# Reading side-chain swaps in a glycoside hydrolase minibinder

The target is a family 13 glycoside hydrolase domain protein from Sulfolobaceae.

Target sequence: MHFMLKTKDRPLRPGEPFPLGANWIEDEDGVNFSILSENAEKIELVLYLSDQRYPKEVMEVRNRTADIWHTFLGIRSSQLYGYRVHGPYKP

Starting binder sequence: MKLRIYENGEEVPYGENPIIIELPVEVKNEEELEKVVKEATKIAKKIAKKFGKNRPPAADGYQDKDIYEIHFLFLDKKGRPLNIIVRFKRVR

Co-folded model of the target and the binder:
């Protein structure tokens, strides 16, 4: 069975800036999230239910290495995700 | 997994016909990966500029075994998606 089990007690760590993307870390039973954004003021990681129509949870990505925003969550590798990128819109 | 990016309340959609750039390199460590990511960003920006892009790139990554991809999601002036994928091999 492949579904996300979530509690407020799941591991949440800074993670690493590389490699980019959502990468499963077998030794830690979780996913490292890393996104490049040169101009964002705030980035939120959005976790979706399997149907991808409704966000289940939205959390701020608080760790930053240069222009790479990253975090680690103790969630399953099948988790559907996205980002909300907030910041100055400059053409 | 499907990447959705919202910028200032608007979704940055994937385009139907991504531009795929394959780099003939094998990246063996994090230092090389950082350099290739910077090179890929420059390539993607140059391509995006041809379409009148007026937003900085947001980029995510994808890795499956030895294949590494950087997915650059741009919008043109009319809000149409421009998805540029830079692909290369990563060997650990």
């Amino acid at each position: 069975m492949h579904f996300m089990l979530k509690t407020k007690d799941r591991p949440l760590r800074p993670g690493e800036p590389f490699p980019l993307g959502a990468n499963w870390i077998e030794d830690e039973d979780g996913v490292n999230f890393s996104i490049l954004s040169e101009n964002a003021e705030k980035i939120e990681l959005v976790l979706y239910l399997s149907d991808q129509r409704y966000p289940k949870e939205v959390m701020e990505v608080r760790n930053r290495t240069a222009d790479i925003w990253h975090t680690f969550l103790g969630i399953r590798s099948s988790q559907l995700y996205g980002y909300r990128v907030h910041g100055p819109y400059k053409p | 997994m499907k990447l959705r990016i919202y910028e200032n309340g608007e979704e940055v959609p994937y385009g139907e016909n991504p531009i795929i750039i394959e780099l003939p390199v094998e990246v063996k460590n994090e230092e090389e990966l950082e350099k290739v990511v910077k090179e890929a960003t420059k390539i993607a920006k140059k391509i995006a500029k041809k379409f009148g892009k007026n937003r900085p790139p947001a980029a995510d990554g994808y890795q499956d075994k030895d294949i590494y991809e950087i997915h650059f999601l741009f919008l043109d002036k009319k809000g149409r998606p421009l998805n540029i994928i830079v692909r290369f091999k990563r060997v650990r």

Every structure and outcome here comes from computation, not from laboratory measurement.

## Step 1: Glu30→Asn

How does the binder with Glu30→Asn stack up against the starting design? Far ahead in predicted binding, so it becomes the working design.

In the binder's first helix, Glu30 rests against target Phe18. Asparagine keeps that contact and adds a hydrogen bond to the Phe18 backbone, while binder Arg90 settles against target Pro19. A neutral amide, which can donate hydrogen bonds as well as accept them, may suit this target loop better than a carboxylate.

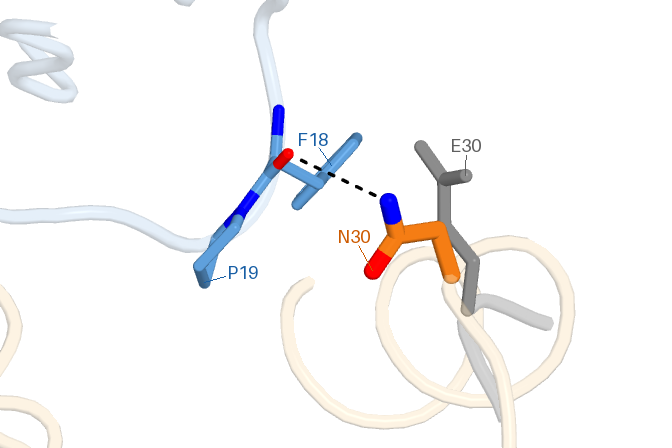
Glu30→Asn, with the old side chain in gray, the new one in orange, and target Phe18 and Pro19 in blue. Throughout, dashed lines are the polar contacts of just the one model drawn; only those that persist from model to model count as bonds in the text.

## Step 2: Asp60→Glu

What effect does Asp60→Glu have? A strongly unfavourable one on predicted binding, so Asp60 stays.

From the binder's fourth strand, Asp60 hydrogen-bonds to target Tyr81 and the backbone of target Gly21. Glutamate keeps the Tyr81 bond but only leans against Gly21 and target Tyr83. The charge is unchanged, so the extra methylene probably puts the carboxylate out of position.

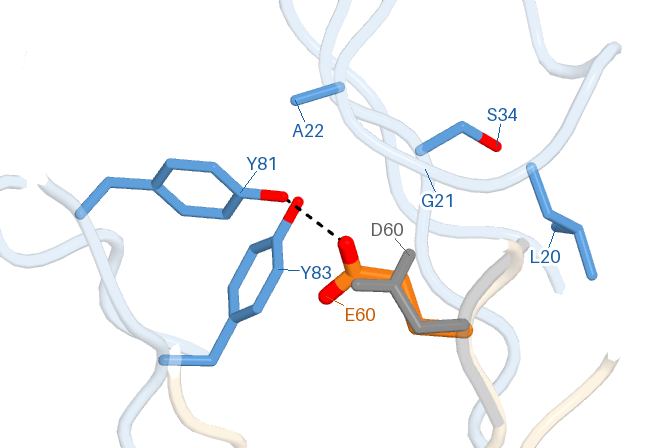
Asp60→Glu near target Gly21, Tyr81 and Tyr83.

## Step 3: Asn30→Asp

Should you prioritize Asn30→Asp when choosing binders to make? No, predicted binding falls sharply, and Asn30 remains.

Asparagine both touches target Phe18 and bonds to its backbone, whereas aspartate holds no lasting contact with the target. A new contact between binder Asn54 and target Pro91 does not compensate. Since the two side chains are nearly the same shape, the added charge or missing hydrogen-bond donor is the likely cause.

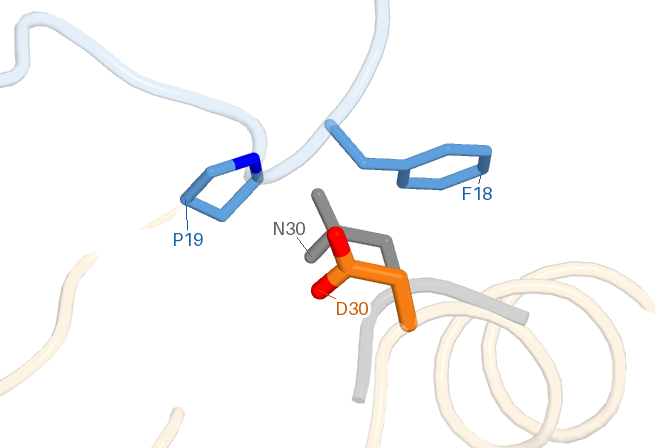
Asn30→Asp beside target Phe18 and Pro19.

## Step 4: Pro56→Phe

How does Pro56→Phe compare with the working design? It comes out ahead in modelled binding and is carried forward.

Pro56, on the binder's fourth strand, only grazes target Glu38 and Asn39. Phenylalanine lies against Glu38, and its neighbours engage too: binder Pro57 gains a backbone hydrogen bond to target Ser37, and binder Ala58 meets target Ile35. The broad ring and a less constrained backbone may together help the strand settle.

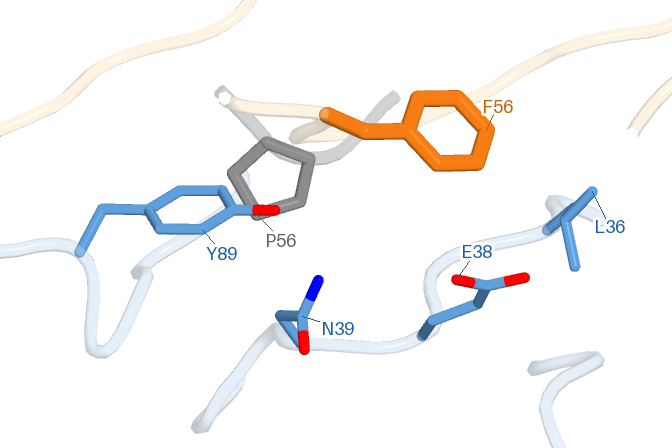
Pro56→Phe among target Leu36, Glu38, Asn39 and Tyr89.

## Step 5: Phe56→Lys

How would you characterise the effect of Phe56→Lys? Very unfavourable: computed binding suffers, and Phe56 stays.

The ring's contact with target Glu38 gives way to a faint brush with target Asn39. Binder Asn30 also loses its hydrogen bond to target Phe18, and binder Tyr68 its packing against target Leu20. Lysine could in principle pair with Glu38, but no salt bridge appears.

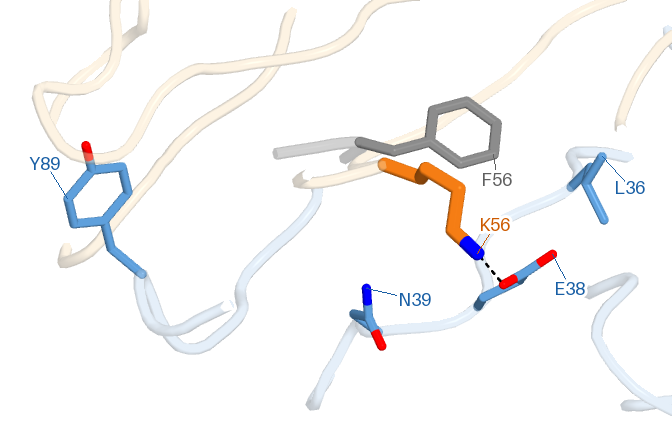
Phe56→Lys with target Leu36, Glu38, Asn39 and Tyr89.

## Step 6: Ala59→Leu

Does Ala59→Leu deserve priority? No, expected binding drops steeply, so the working design keeps alanine.

At this position on the fourth strand, both residues touch target Leu36 and pair with it backbone to backbone. Farther away, binder Asn30 loses its bond to target Phe18. The local contacts do not explain the drop, though a bulkier side chain may shift how the binder sits.

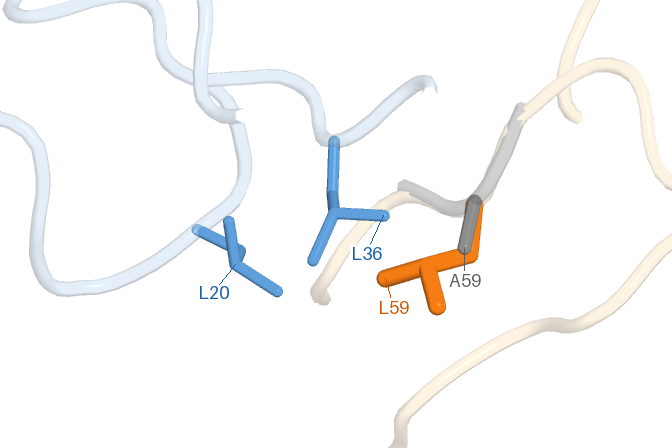
Ala59→Leu next to target Leu20 and Leu36.

## Step 7: Ala59→Arg

Where does Ala59→Arg stand against the working design? Far behind in predicted binding, and it is set aside.

Alanine sits against target Leu36, but the arginine variant cannot be placed reliably on the target, so its contacts are unknown. A long, charged side chain is plausibly hard to accommodate beside that hydrophobic residue.

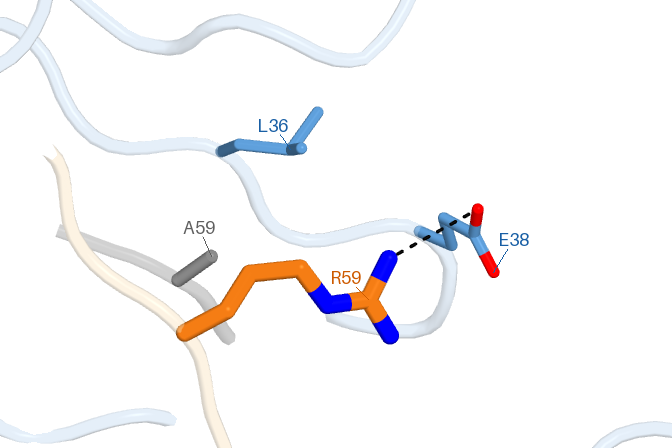
Ala59→Arg with target Leu36 and Glu38.

## Step 8: Phe56→Ser

What does Phe56→Ser do to binding? It is predicted to weaken it greatly, so Phe56 is retained.

Serine gives up the contact with target Glu38 and scarcely reaches target Asn39, while binder Tyr68 stops packing against target Leu20. Serine and lysine both lack proline's backbone constraint, which suggests that phenylalanine offers more than backbone freedom.

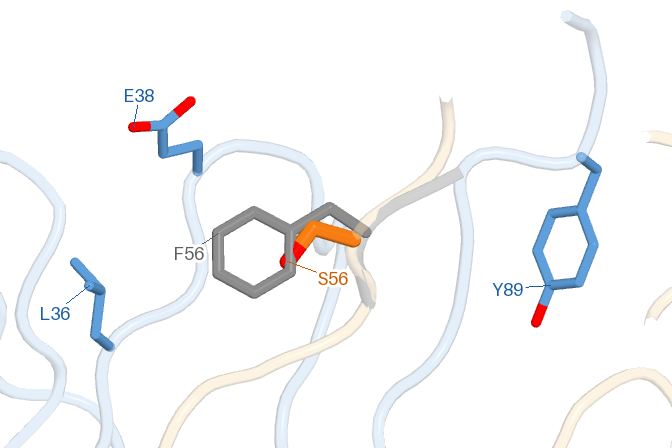
Phe56→Ser near target Leu36, Glu38 and Tyr89.

## Step 9: Pro57→Phe

Should Pro57→Phe move up your list? No, modelled binding falls, and the swap is not kept.

On the fourth strand, phenylalanine preserves proline's backbone hydrogen bond to target Ser37 and adds contact with target Val85. Binder Tyr68 loses its packing against target Leu20. These changes do not clearly explain the result, but they show that an added hydrophobic contact need not help.

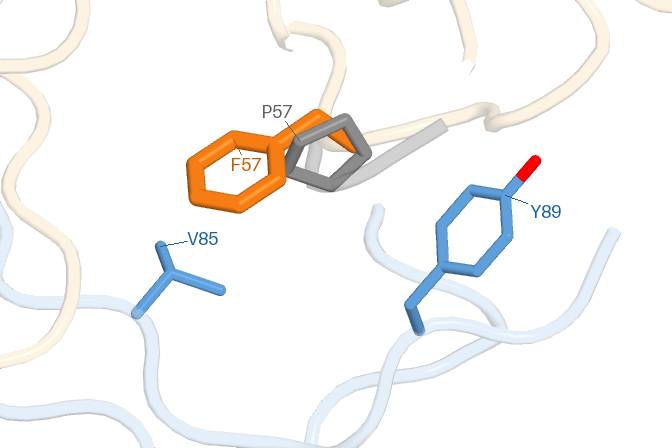
Pro57→Phe beside target Val85 and Tyr89.

## Step 10: Met1→Phe, Glu34→Ile and Pro57→Phe

How do Met1→Phe, Glu34→Ile and Pro57→Phe together measure up to the working design? They trail far behind in computed binding, and none is adopted.

At the binder's tip, Met1 only skims target Tyr81, whereas Phe1 rests against both it and target Ala22. In the helix, Ile34 touches target Phe18 as glutamate does, and binder Phe57 again reaches target Val85. Binder Asn30, however, loses both its bond and its packing with Phe18. That may matter, but the cost cannot be assigned to one swap.

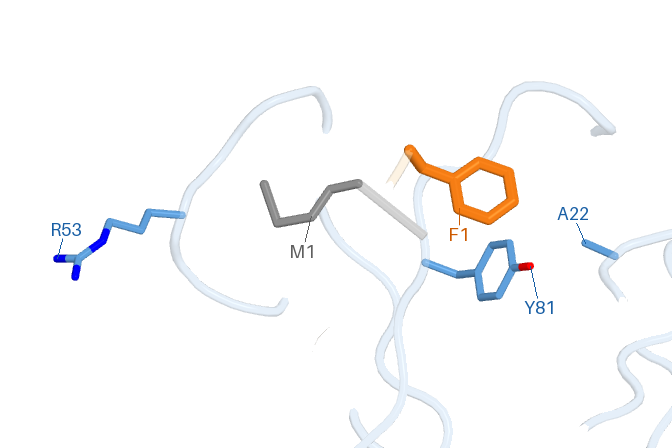
Met1→Phe with target Ala22, Arg53 and Tyr81.

## Step 11: Leu3→Phe, Ala59→Val and Asp60→Glu

What is the joint effect of Leu3→Phe, Ala59→Val and Asp60→Glu? Predicted binding suffers badly, leaving the working design unchanged.

On the binder's first strand, Leu3 nestles against target Tyr83, while phenylalanine merely brushes target Gln52, Tyr81 and Gly82. Binder Val59 keeps alanine's contacts with target Leu36, and binder Glu60 keeps the bond to Tyr81. Asp60→Glu is a suspect given step 2, though the others may contribute.

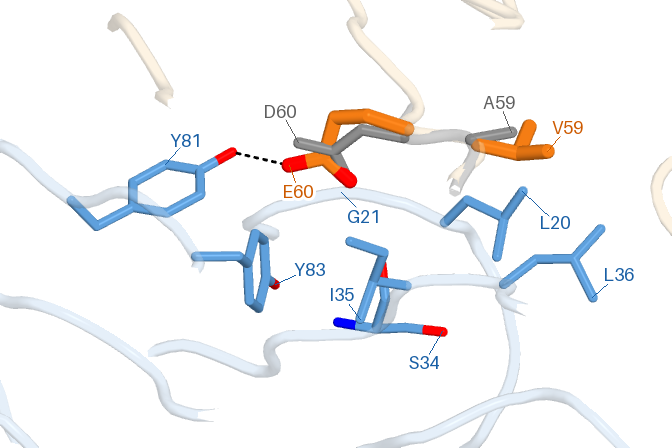
Asp60→Glu and Ala59→Val near target Gly21, Leu36, Tyr81 and Tyr83.

## Step 12: Glu34→Lys, Lys42→Glu and Ala59→Val

Is a binder with Glu34→Lys, Lys42→Glu and Ala59→Val one to prioritize? No, expected binding falls a long way, and all three are dropped.

Two swaps reverse charges in the binder's helix, where Glu34 touches target Phe18 and Lys42 has no stable target partner. The third adds bulk beside target Leu36. With no trustworthy arrangement of the complex, contacts cannot tell us which matters most.

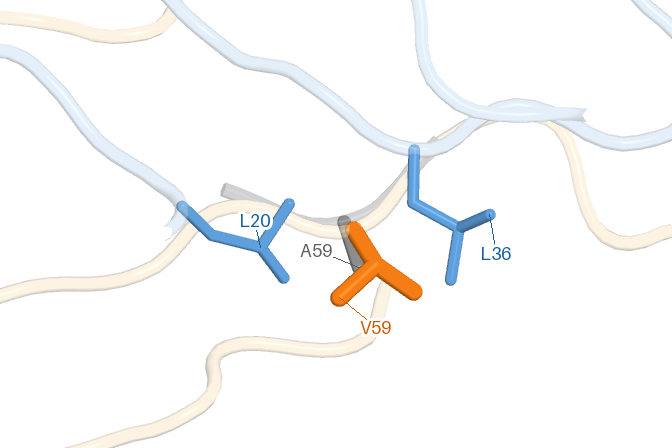
Ala59→Val beside target Leu20 and Leu36.

## Step 13: Phe56→Ile

How does Phe56→Ile fare against the working design? It lands behind in predicted binding, so phenylalanine stays.

Where the ring lies against target Glu38, isoleucine makes only glancing contact with it and target Asn39. The penalty is milder than with lysine or serine, suggesting that hydrophobic bulk helps but a flat ring fits better.

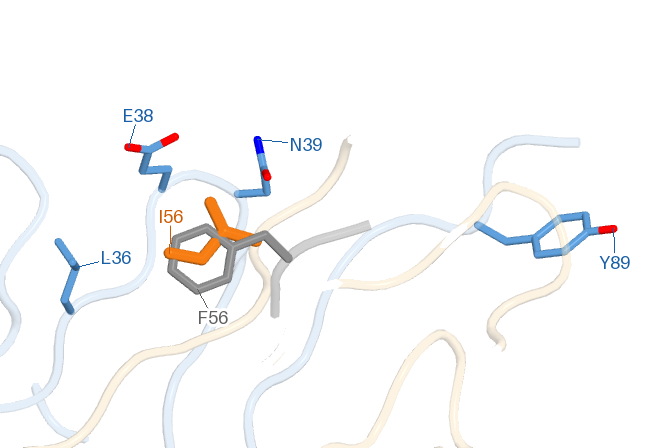
Phe56→Ile among target Leu36, Glu38, Asn39 and Tyr89.

## Step 14: Val37→Met, Phe56→Arg and Arg90→Asn

How do Val37→Met, Phe56→Arg and Arg90→Asn affect binding? Very unfavourably in the prediction, so none carries forward.

In the helix, Met37 extends valine's contact with target Phe18 to target Pro19 and Leu20. Binder Arg56 leaves target Glu38 to touch target Gly87 and hydrogen-bond to the backbone of target Pro88. On the sixth strand, Asn90 gives up arginine's contact with Pro19.

Binder Pro57 also moves its backbone bond from target Ser37 to Glu38, and binder Asn30 lets go of Phe18. The interface seems to rearrange, with no single swap isolated as the cause.

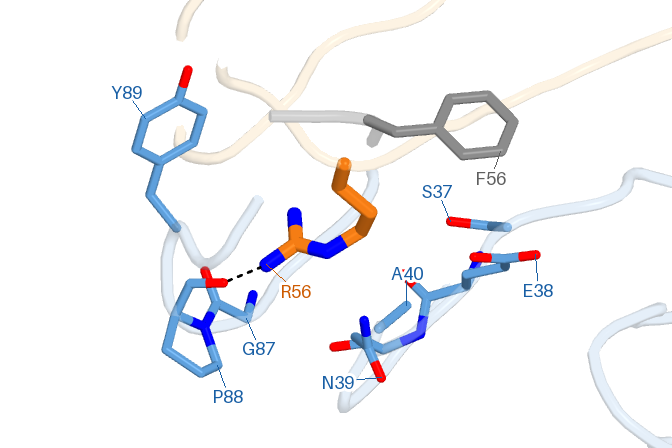
Phe56→Arg with target Ser37, Glu38, Gly87 and Pro88.

## Step 15: Gly61→Pro

Would you put Gly61→Pro forward for making? No, computed binding is far weaker, and glycine remains.

On the fourth strand, Gly61 lightly touches target Leu20 and Gly21. Proline presses against Leu20, but binder Tyr68 loses its packing with that residue and target Pro19. Binder Ile5 also leaves target Val85, although binder Leu3, Tyr6 and Asn8 gain contacts along the same target strand. The rigid ring may tilt the binder away from its better fit.

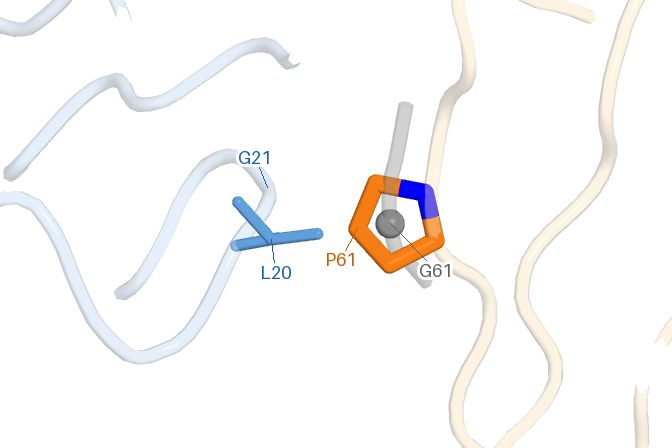
Gly61→Pro next to target Leu20 and Gly21.

## Step 16: Asn8→Asp, Arg55→Lys and Pro57→Ile

How does the variant with Asn8→Asp, Arg55→Lys and Pro57→Ile stack up? It is ahead in predicted binding and becomes the working design.

Binder loop position 8 has no persistent target contact either way, and binder Lys55 rests against target Tyr89 as arginine does. Binder Ile57 keeps the backbone bond to target Ser37 and adds contacts with target Val85 and Tyr89. Its branched side chain may fit there better than proline or phenylalanine, but the three swaps share the credit. Binder Tyr68 loses its packing against target Leu20 here too, so that loss alone is unlikely to explain earlier setbacks.

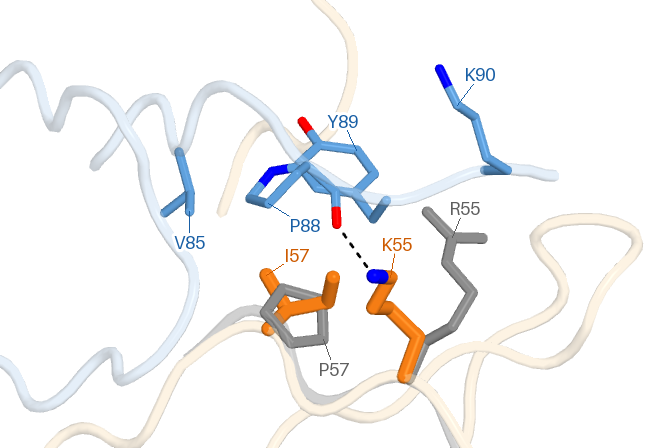
Pro57→Ile and Arg55→Lys near target Val85, Pro88, Tyr89 and Lys90.

## What this target wants from a binder

The best design overall comes from step 16. It carries Asn8→Asp, Glu30→Asn, Arg55→Lys, Pro56→Phe and Pro57→Ile, has a confidently modelled interface, and is predicted to bind far better than the start.

Final binder sequence: MKLRIYEDGEEVPYGENPIIIELPVEVKNNEELEKVVKEATKIAKKIAKKFGKNKFIAADGYQDKDIYEIHFLFLDKKGRPLNIIVRFKRVR

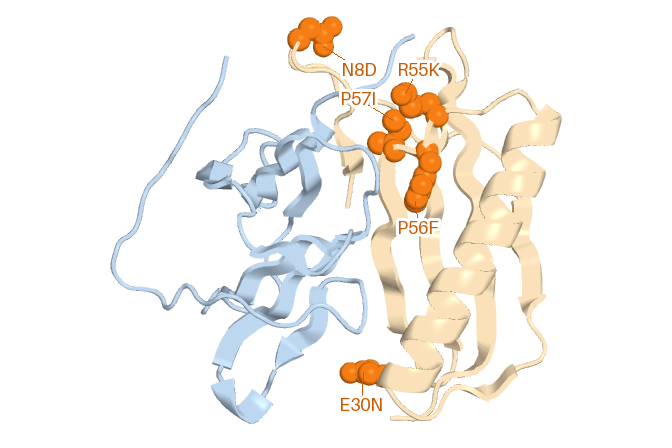
The whole final complex, with the target in pale blue, the binder in pale orange and the side chains that differ from the start as orange spheres.

The predictions favour a binder strand lying closely along target Ile35 to Asn39. They prefer phenylalanine at binder position 56, a small alanine at 59, and a short aspartate at 60 to bond with target Gly21 and Tyr81. Isoleucine at 57 covers target Val85 and Tyr89, though it is tested only in combination.

On the binder's helix, they favour a neutral amide at 30, which joins Leu33, Glu34 and Val37 around target Phe18, although its hydrogen bond is absent from the final model. Binder Lys45 adds a salt bridge to target Glu38, binder Tyr68 and Arg90 meet target Pro19, and binder Met1, Leu3 and Arg4 lie along target Tyr81 and Tyr83.

The predictions argue against acidic residues at binder position 30, small or charged ones at 56, phenylalanine at 57, extra bulk at 59, a longer acid at 60 and proline at 61.